Q: An arginine sits on a loop of our target, a DUF4467 domain-containing protein from the Terrabacteria group, near aromatic strand residues and a helix. A nanobody is modelled against that surface.

The target: MKRLCIGLLIIMMSIINYGCGNEQNENKYQSQINKVMKIQQETHKEMVKKSNEVNPEFNKDKVNTYVFNDGKLIIISYKLFKDKDQMFYATYEFKNDKIYYKRDINPKTYVKEHKSDYKDIKVK

The starting nanobody: EVQLVESGGGLVQPGGSLTLSCAASGSSIIFLAMAWYRQAPGKKRELVAEISMAKLPEYMDSVKGRFTISRDNAKNSVYLQMNSLRAEDTAVYYCAALSVDSEDGLFDHWGQGTLVTVSS

The predicted pose of the binder on its target:
């Protein structure tokens, strides 16, 4: 009787502890990600006005996110054009409390060759 | 093909102001990163300012606070507002463009340039 009660308590405590850790990691970079998403959404709206080949919807649930350098480098990818399978990549750098668009790396290669601090892959 | 035409260069006194314009054709600038470069006599061409499709600007250190790059997507044009001009700013200024789908990040479309002379 005493051995069974102790074993059940240990199992229950392990289950409770498992759920708490994952939520904190997913929220660590959310502020930077939200800023990047807002900038790209505004840019996308202007692209739609200029070309009917651009996907008319910018859907955050269809955007892949890669975070590097403890939130200082963020790469996103999504389908910019309606009829192309190629993913569009945009790279943002946070430096001195400002956001920069970074053109001097190849983002497709960078995400393959570097381990991200966080990633959320929603489309392929 | 993207074509870029600069205008607005001229002679100006030290401490003065000048606005450069770059009119683009052949593509909407919403799909282009845009930049201003300059080249003084006997010197290498240097990046002065750039502005992304997302309207995020970046400047060389010596022009920060004096120069402002902007884009007008409706007019398909990019501008460089130059204030507090110095003799060292004397150069030919070039507009440059880079396509959104470029893989090497190097500006590959160039205008013919406009001369800015800062002299007493």
């Amino acid at each position: 009787m005493k051995r069974l009660c102790i074993g059940l308590l240990i199992i229950m405590m392990s289950i409770i502890n498992y759920g708490c850790g994952n939520e904190q990691n997913e929220n660590k970079y959310q502020s930077q990600i939200n800023k990047v998403m807002k900038i790209q959404q505004e840019t996308h709206k202007e692209m739609v006005k200029k070309s009917n080949e651009v996907n008319p919807e910018f859907n955050k649930d269809k955007v892949n996110t890669y975070v590097f350098n403890d939130g200082k480098l963020i790469i996103i990818s999504y389908k910019l054009f309606k009829d192309k399978d190629q993913m569009f990549y945009a790279t943002y750098e946070f430096k001195n409390d400002k956001i920069y668009y970074k053109r001097d790396i190849n983002p497709k290669t960078y995400v393959k060759e570097h381990k991200s601090d966080y990633k959320d892959i929603k489309v392929k | 093909e993207v074509q870029l035409v600069e205008s607005g260069g001229g002679l100006v006194q030290p401490g003065g102001s000048l606005t450069l314009s770059c009119a683009a054709s052949g593509s909407s600038i919403i799909f282009l990163a845009m930049a201003w470069y300059r080249q003084a006599p006997g010197k290498k061409r240097e990046l002065v300012a750039e502005i992304s499709m997302a309207k995020l600007p970046e400047y060389m250190d010596s022009v920060k606070g004096r120069f402002t790059i902007s884009r007008d997507n409706a007019k398909n044009s990019v501008y460089l507002q130059m204030n507090s001009l110095r003799a060292e700013d004397t150069a030919v200024y070039y507009c440059a463009a880079l396509s959104v789908d470029s893989e090497d990040g190097l500006f590959d479309h160039w205008g013919q340039g406009t001369l800015v002379t800062v002299s007493s």

How should I read the comparisons?

A: Every structure and binding outcome here is computed, and none is measured. Each mutant is made from, and compared with, the baseline, the best design so far. Numbering runs sequentially along each chain, without an antibody scheme.

Q: If we introduce P57->T in the binder's CDR2, should we expect improvement?

A: Yes, improvement is expected, and this becomes the baseline. Both side chains only graze target Y100. Elsewhere, binder F31 gains contact with target F81, and binder N73 a backbone hydrogen bond with target K50. Removing the rigid proline may let the loop settle differently.

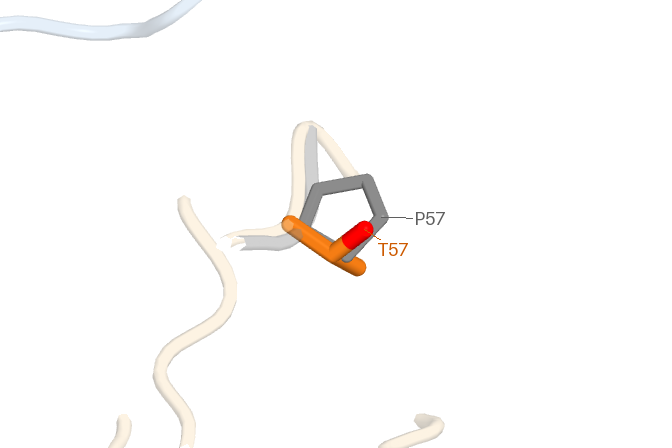
P57->T, with no target residue near enough to draw; close-ups show old side chains in gray, new ones in orange and target residues in blue. Dashes in these pictures mark polar contacts in a single prediction; some don't hold up in repeat predictions, and the text doesn't count them.

Q: Does E50->Y, in CDR2, cost us anything?

A: Yes, a great deal of predicted binding. Glutamate forms a salt bridge with the target's loop arginine, R103. Tyrosine lies against target Y101 and R103 but has no charge, which suggests that packing cannot replace the ion pair.

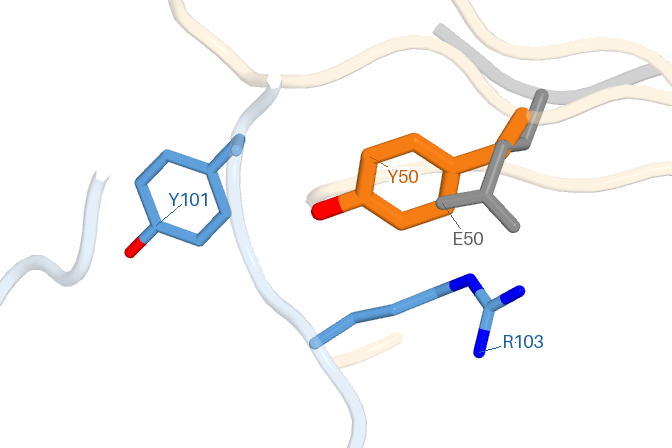
E50->Y beside target Y101 and R103.

Q: Tighter or looser after F31->H + K55->R + G105->W, one in each CDR?

A: Far looser, by prediction, with no reliable placement of the binder. In the baseline, F31 touches target M47, S51, V54 and F81, K55 pairs with target E46, and G105 has a backbone hydrogen bond with target R103. Tryptophan might crowd that arginine, but no mutation can be singled out.

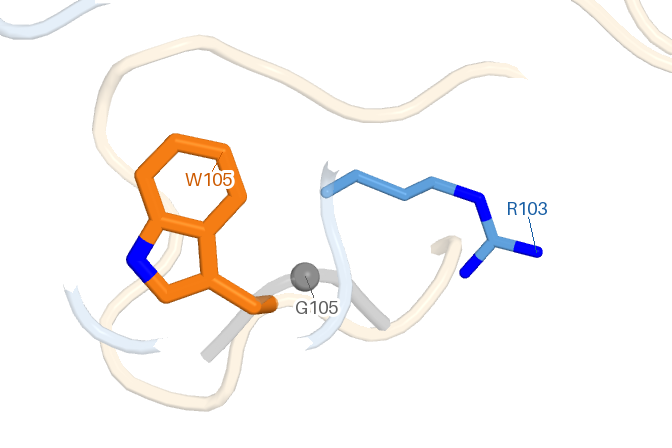
G105->W laid onto the baseline pose, beside target R103.

Q: Does S28->G + K55->G + F107->Y leave binding intact?

A: Yes, and predicted binding improves greatly, so all three join the baseline. In CDR3, Y107 keeps phenylalanine's contact with target R103 and adds a hydrogen bond. G55 gives up the salt bridge to target E46, while position 28 in CDR1 still skims target K50. Binder L32, A33 and Y37 gain contacts with target F88, Y101 and R103 respectively, as I30 and F31 lose some of theirs. The credit belongs to the set.

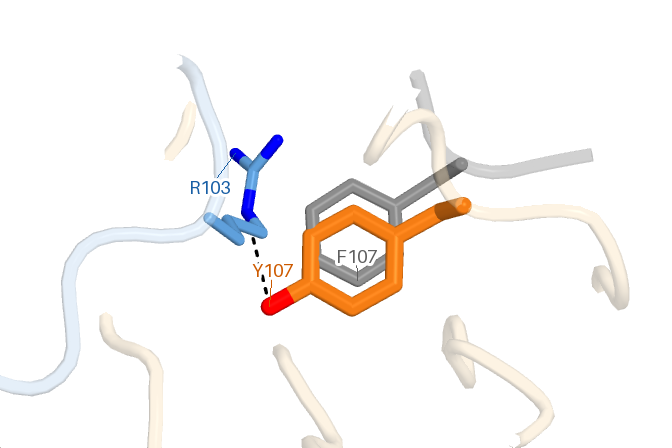
F107->Y beside target R103.

Q: Should we expect E50->W + A54->Q + E58->L, all in CDR2, to improve the binder?

A: No, expect a steep decline, and no trustworthy pose. The binder loses the charges that pair E50 with target R103 and E58 with target K95. It also enlarges A54, which lies close to the target helix. Lost charge or added bulk could be responsible.

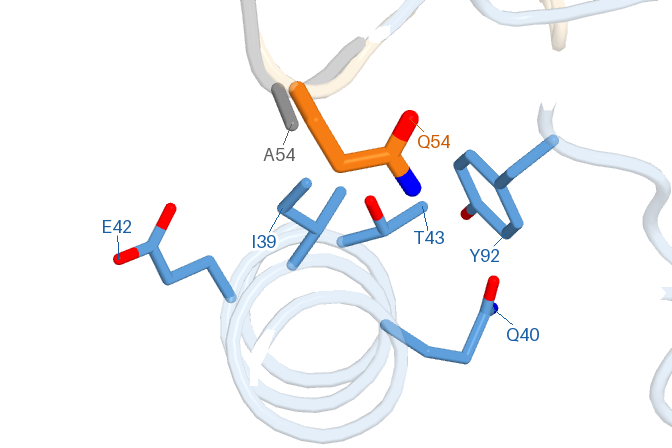
A54->Q laid onto the baseline pose, with target I39, Q40, E42, T43 and Y92.

Q: Is there a cost to A33->R + S52->L + A54->M?

A: Yes, a large predicted loss, and the binding arrangement becomes uncertain. Binder A33 in CDR1 and S52 in CDR2 both rest against target Y101. All three replacements are bigger, so crowding is plausible.

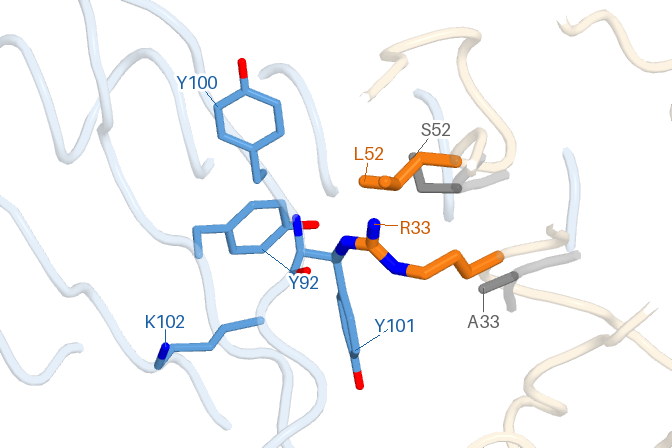
A33->R + S52->L with target Y92, Y100, Y101 and K102.

Q: Tighter or looser after Y107->F alone?

A: Neither, really, in the prediction, so Y107 stays. Phenylalanine loses the hydrogen bond but still lies against target R103. The hydroxyl therefore seems dispensable, and is unlikely to explain the earlier triple mutant's gain by itself.

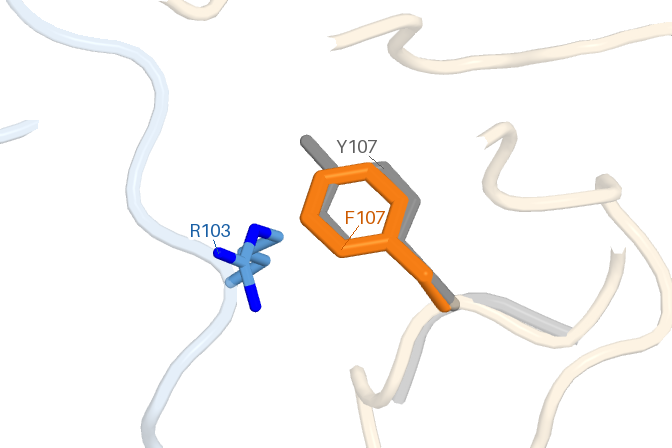
Y107->F beside target R103.

Q: Does G28->D + I30->V + L56->R leave binding intact?

A: No, predicted binding is badly impaired, and no convincing complex emerges. Baseline I30 touches target M47, and L56 in CDR2 nestles among target I39, Y92, I99, Y100 and Y101. Burying a charge there would probably be costly, though the other mutations may contribute.

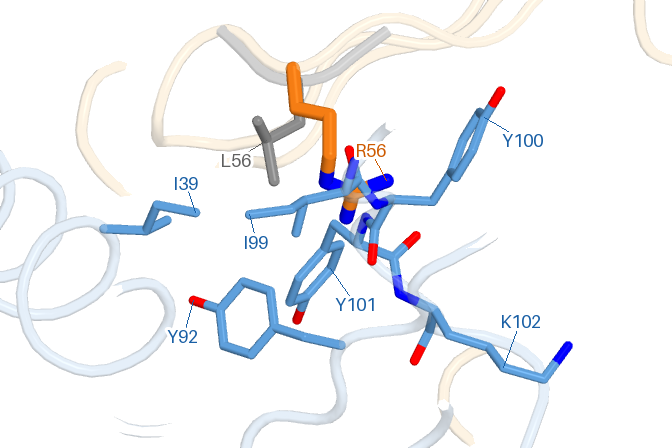
L56->R laid onto the baseline pose, among target I39, Y92, I99, Y100, Y101 and K102.

Q: Would L56->Y be expected to improve things?

A: No, expect a large decline. Tyrosine still touches target I39 and hydrogen-bonds to target E42, but loses leucine's other partners. Binder A33 and S52 also come away from target Y101. The ring apparently fits this hydrophobic pocket poorly.

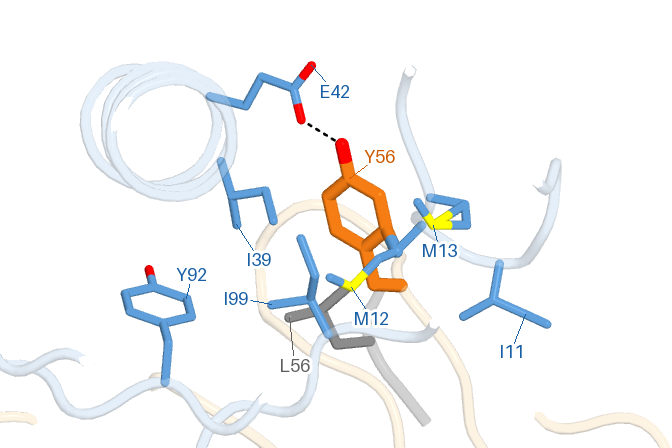
L56->Y with target residues including I39, E42, Y92 and I99.

Q: Does M53->Q, in CDR2, cost us anything?

A: Yes, predicted binding is lost. Methionine lies along the target helix at T43, E46 and M47, whereas glutamine keeps only T43. Binder N73 also loses its hydrogen bond to target E46. The side chains are similar in length, so the polar tip is the likely problem.

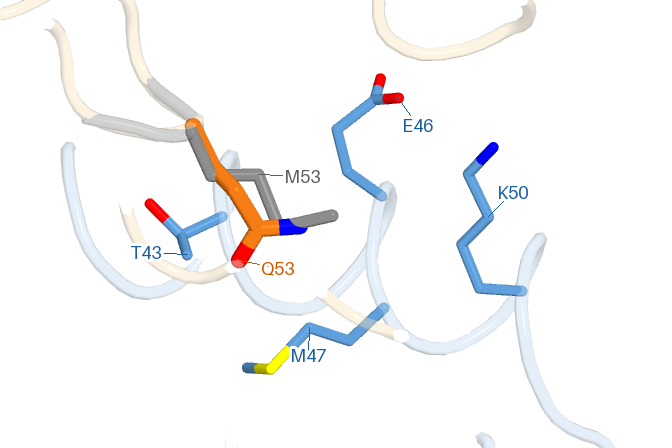
M53->Q beside target T43, E46, M47 and K50.

Q: Tighter or looser with I30->W + L56->Y + Y107->D?

A: Much looser in the model, and the binder shifts. W30 reaches target M47 and K50, but Y56 again misses the strand residues, and D107 has no stable contact. An acid at 107 does not automatically pair with target R103, although L56->Y could account for a large loss alone.

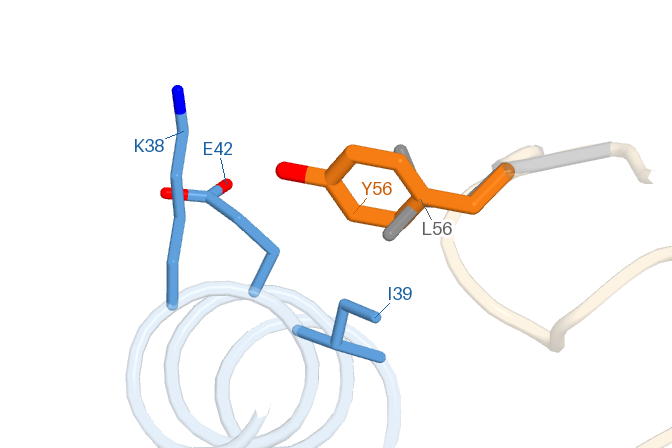
L56->Y with the old binder laid onto the new pose, beside target K38, I39 and E42.

Q: Does L32->P + G55->K + E58->K leave binding intact?

A: Yes, it is predicted to be essentially untouched, and the baseline stays. P32 in CDR1 keeps contact with target F88 and adds target M47. K55 finds no lasting partner. K58 loses the salt bridge to target K95 but still leans on target Y100.

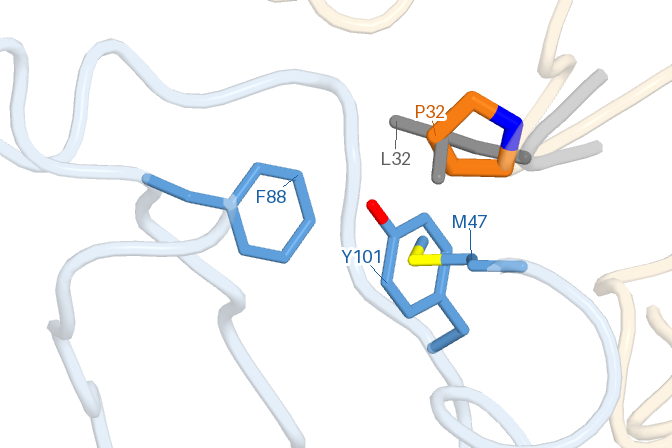
L32->P beside target M47, F88 and Y101.

Q: If we introduce E50->D, should the binder improve?

A: No, expect no meaningful change, so E50 stays. The shorter acid retains the salt bridge with target R103, while surrounding contacts rearrange. Set beside the tyrosine mutant, this suggests that charge matters more than exact reach.

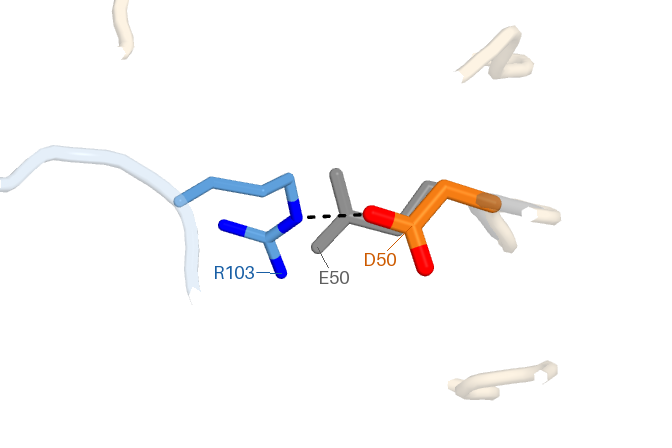
E50->D beside target R103.

Q: Does E58->K alone cost anything?

A: No cost; predicted binding holds, and the baseline is unchanged. Contact with target Y100 survives the charge reversal, so the lost salt bridge to target K95 appears to contribute little.

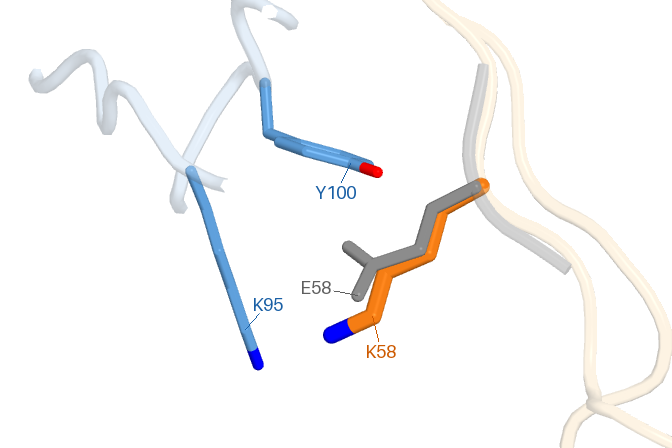
E58->K beside target K95 and Y100.

Q: Tighter or looser after G28->N + E50->P + D104->I?

A: Far looser, as computed, with a shifted pose. P50 touches target R103 without a salt bridge, N28 has no steady partner, and I104 in CDR3 only brushes target N106. Binder M53 slips off target T43 and E46. Losing the acid at 50 is a likely cause, though it is not isolated here.

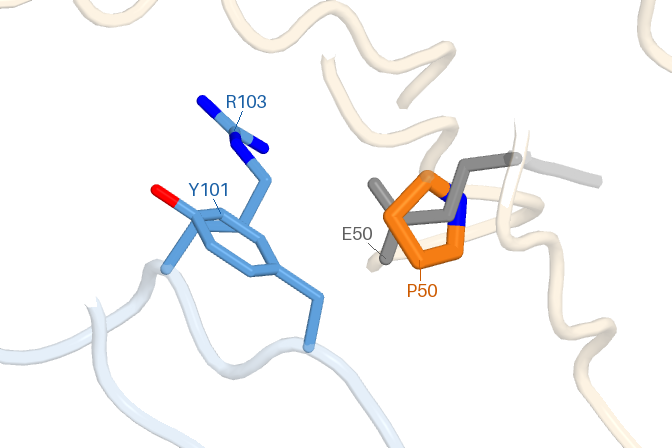
E50->P beside target Y101 and R103.

Q: Does I30->D, in CDR1, leave binding intact?

A: No, it severely impairs predicted binding. Aspartate still touches target M47 and adds target K50, so the contacts alone do not explain the loss. Placing a charge against methionine may be unfavorable.

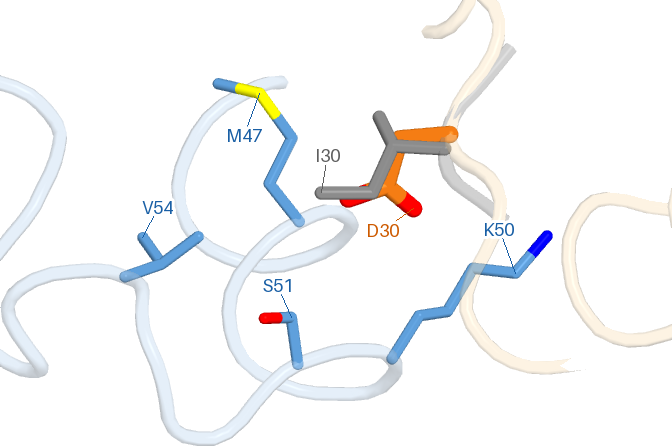
I30->D with target M47, K50, S51 and V54.

Q: Which design comes out best overall?

A: The one carrying S28->G + K55->G + P57->T + F107->Y. It is predicted to bind far better than the start, with a confidently modelled interface.

Its sequence: EVQLVESGGGLVQPGGSLTLSCAASGSGIIFLAMAWYRQAPGKKRELVAEISMAGLTEYMDSVKGRFTISRDNAKNSVYLQMNSLRAEDTAVYYCAALSVDSEDGLYDHWGQGTLVTVSS

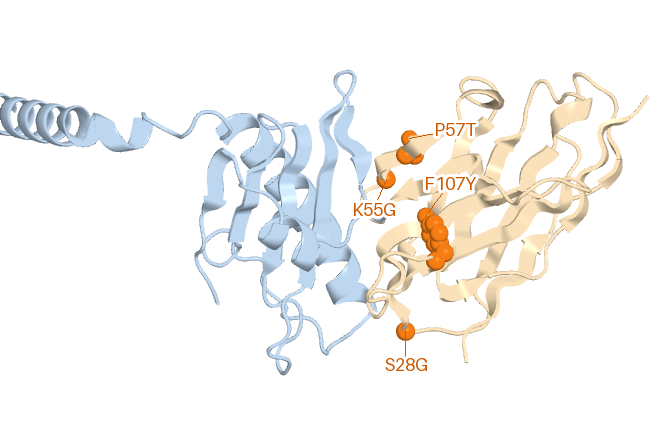
The whole final complex, target in pale blue and binder in pale orange, with side chains that differ from the start as orange spheres.

Q: What does this target want from a binder?

A: Around target R103, the predictions favor an acid at binder position 50, either glutamate or aspartate, with tyrosine or phenylalanine serving about equally at 107. They favor leucine at 56 for the pocket between the target's helix and strands, and nonpolar I30 and M53 against the helix around target M47. Small residues at binder 33, 52 and 54 look prudent, though that evidence comes only from combined mutations. Position 58 accepts either charge.

They disfavor removing the acid at 50, putting tyrosine or probably a charge at 56, and placing aspartate at 30 or glutamine at 53.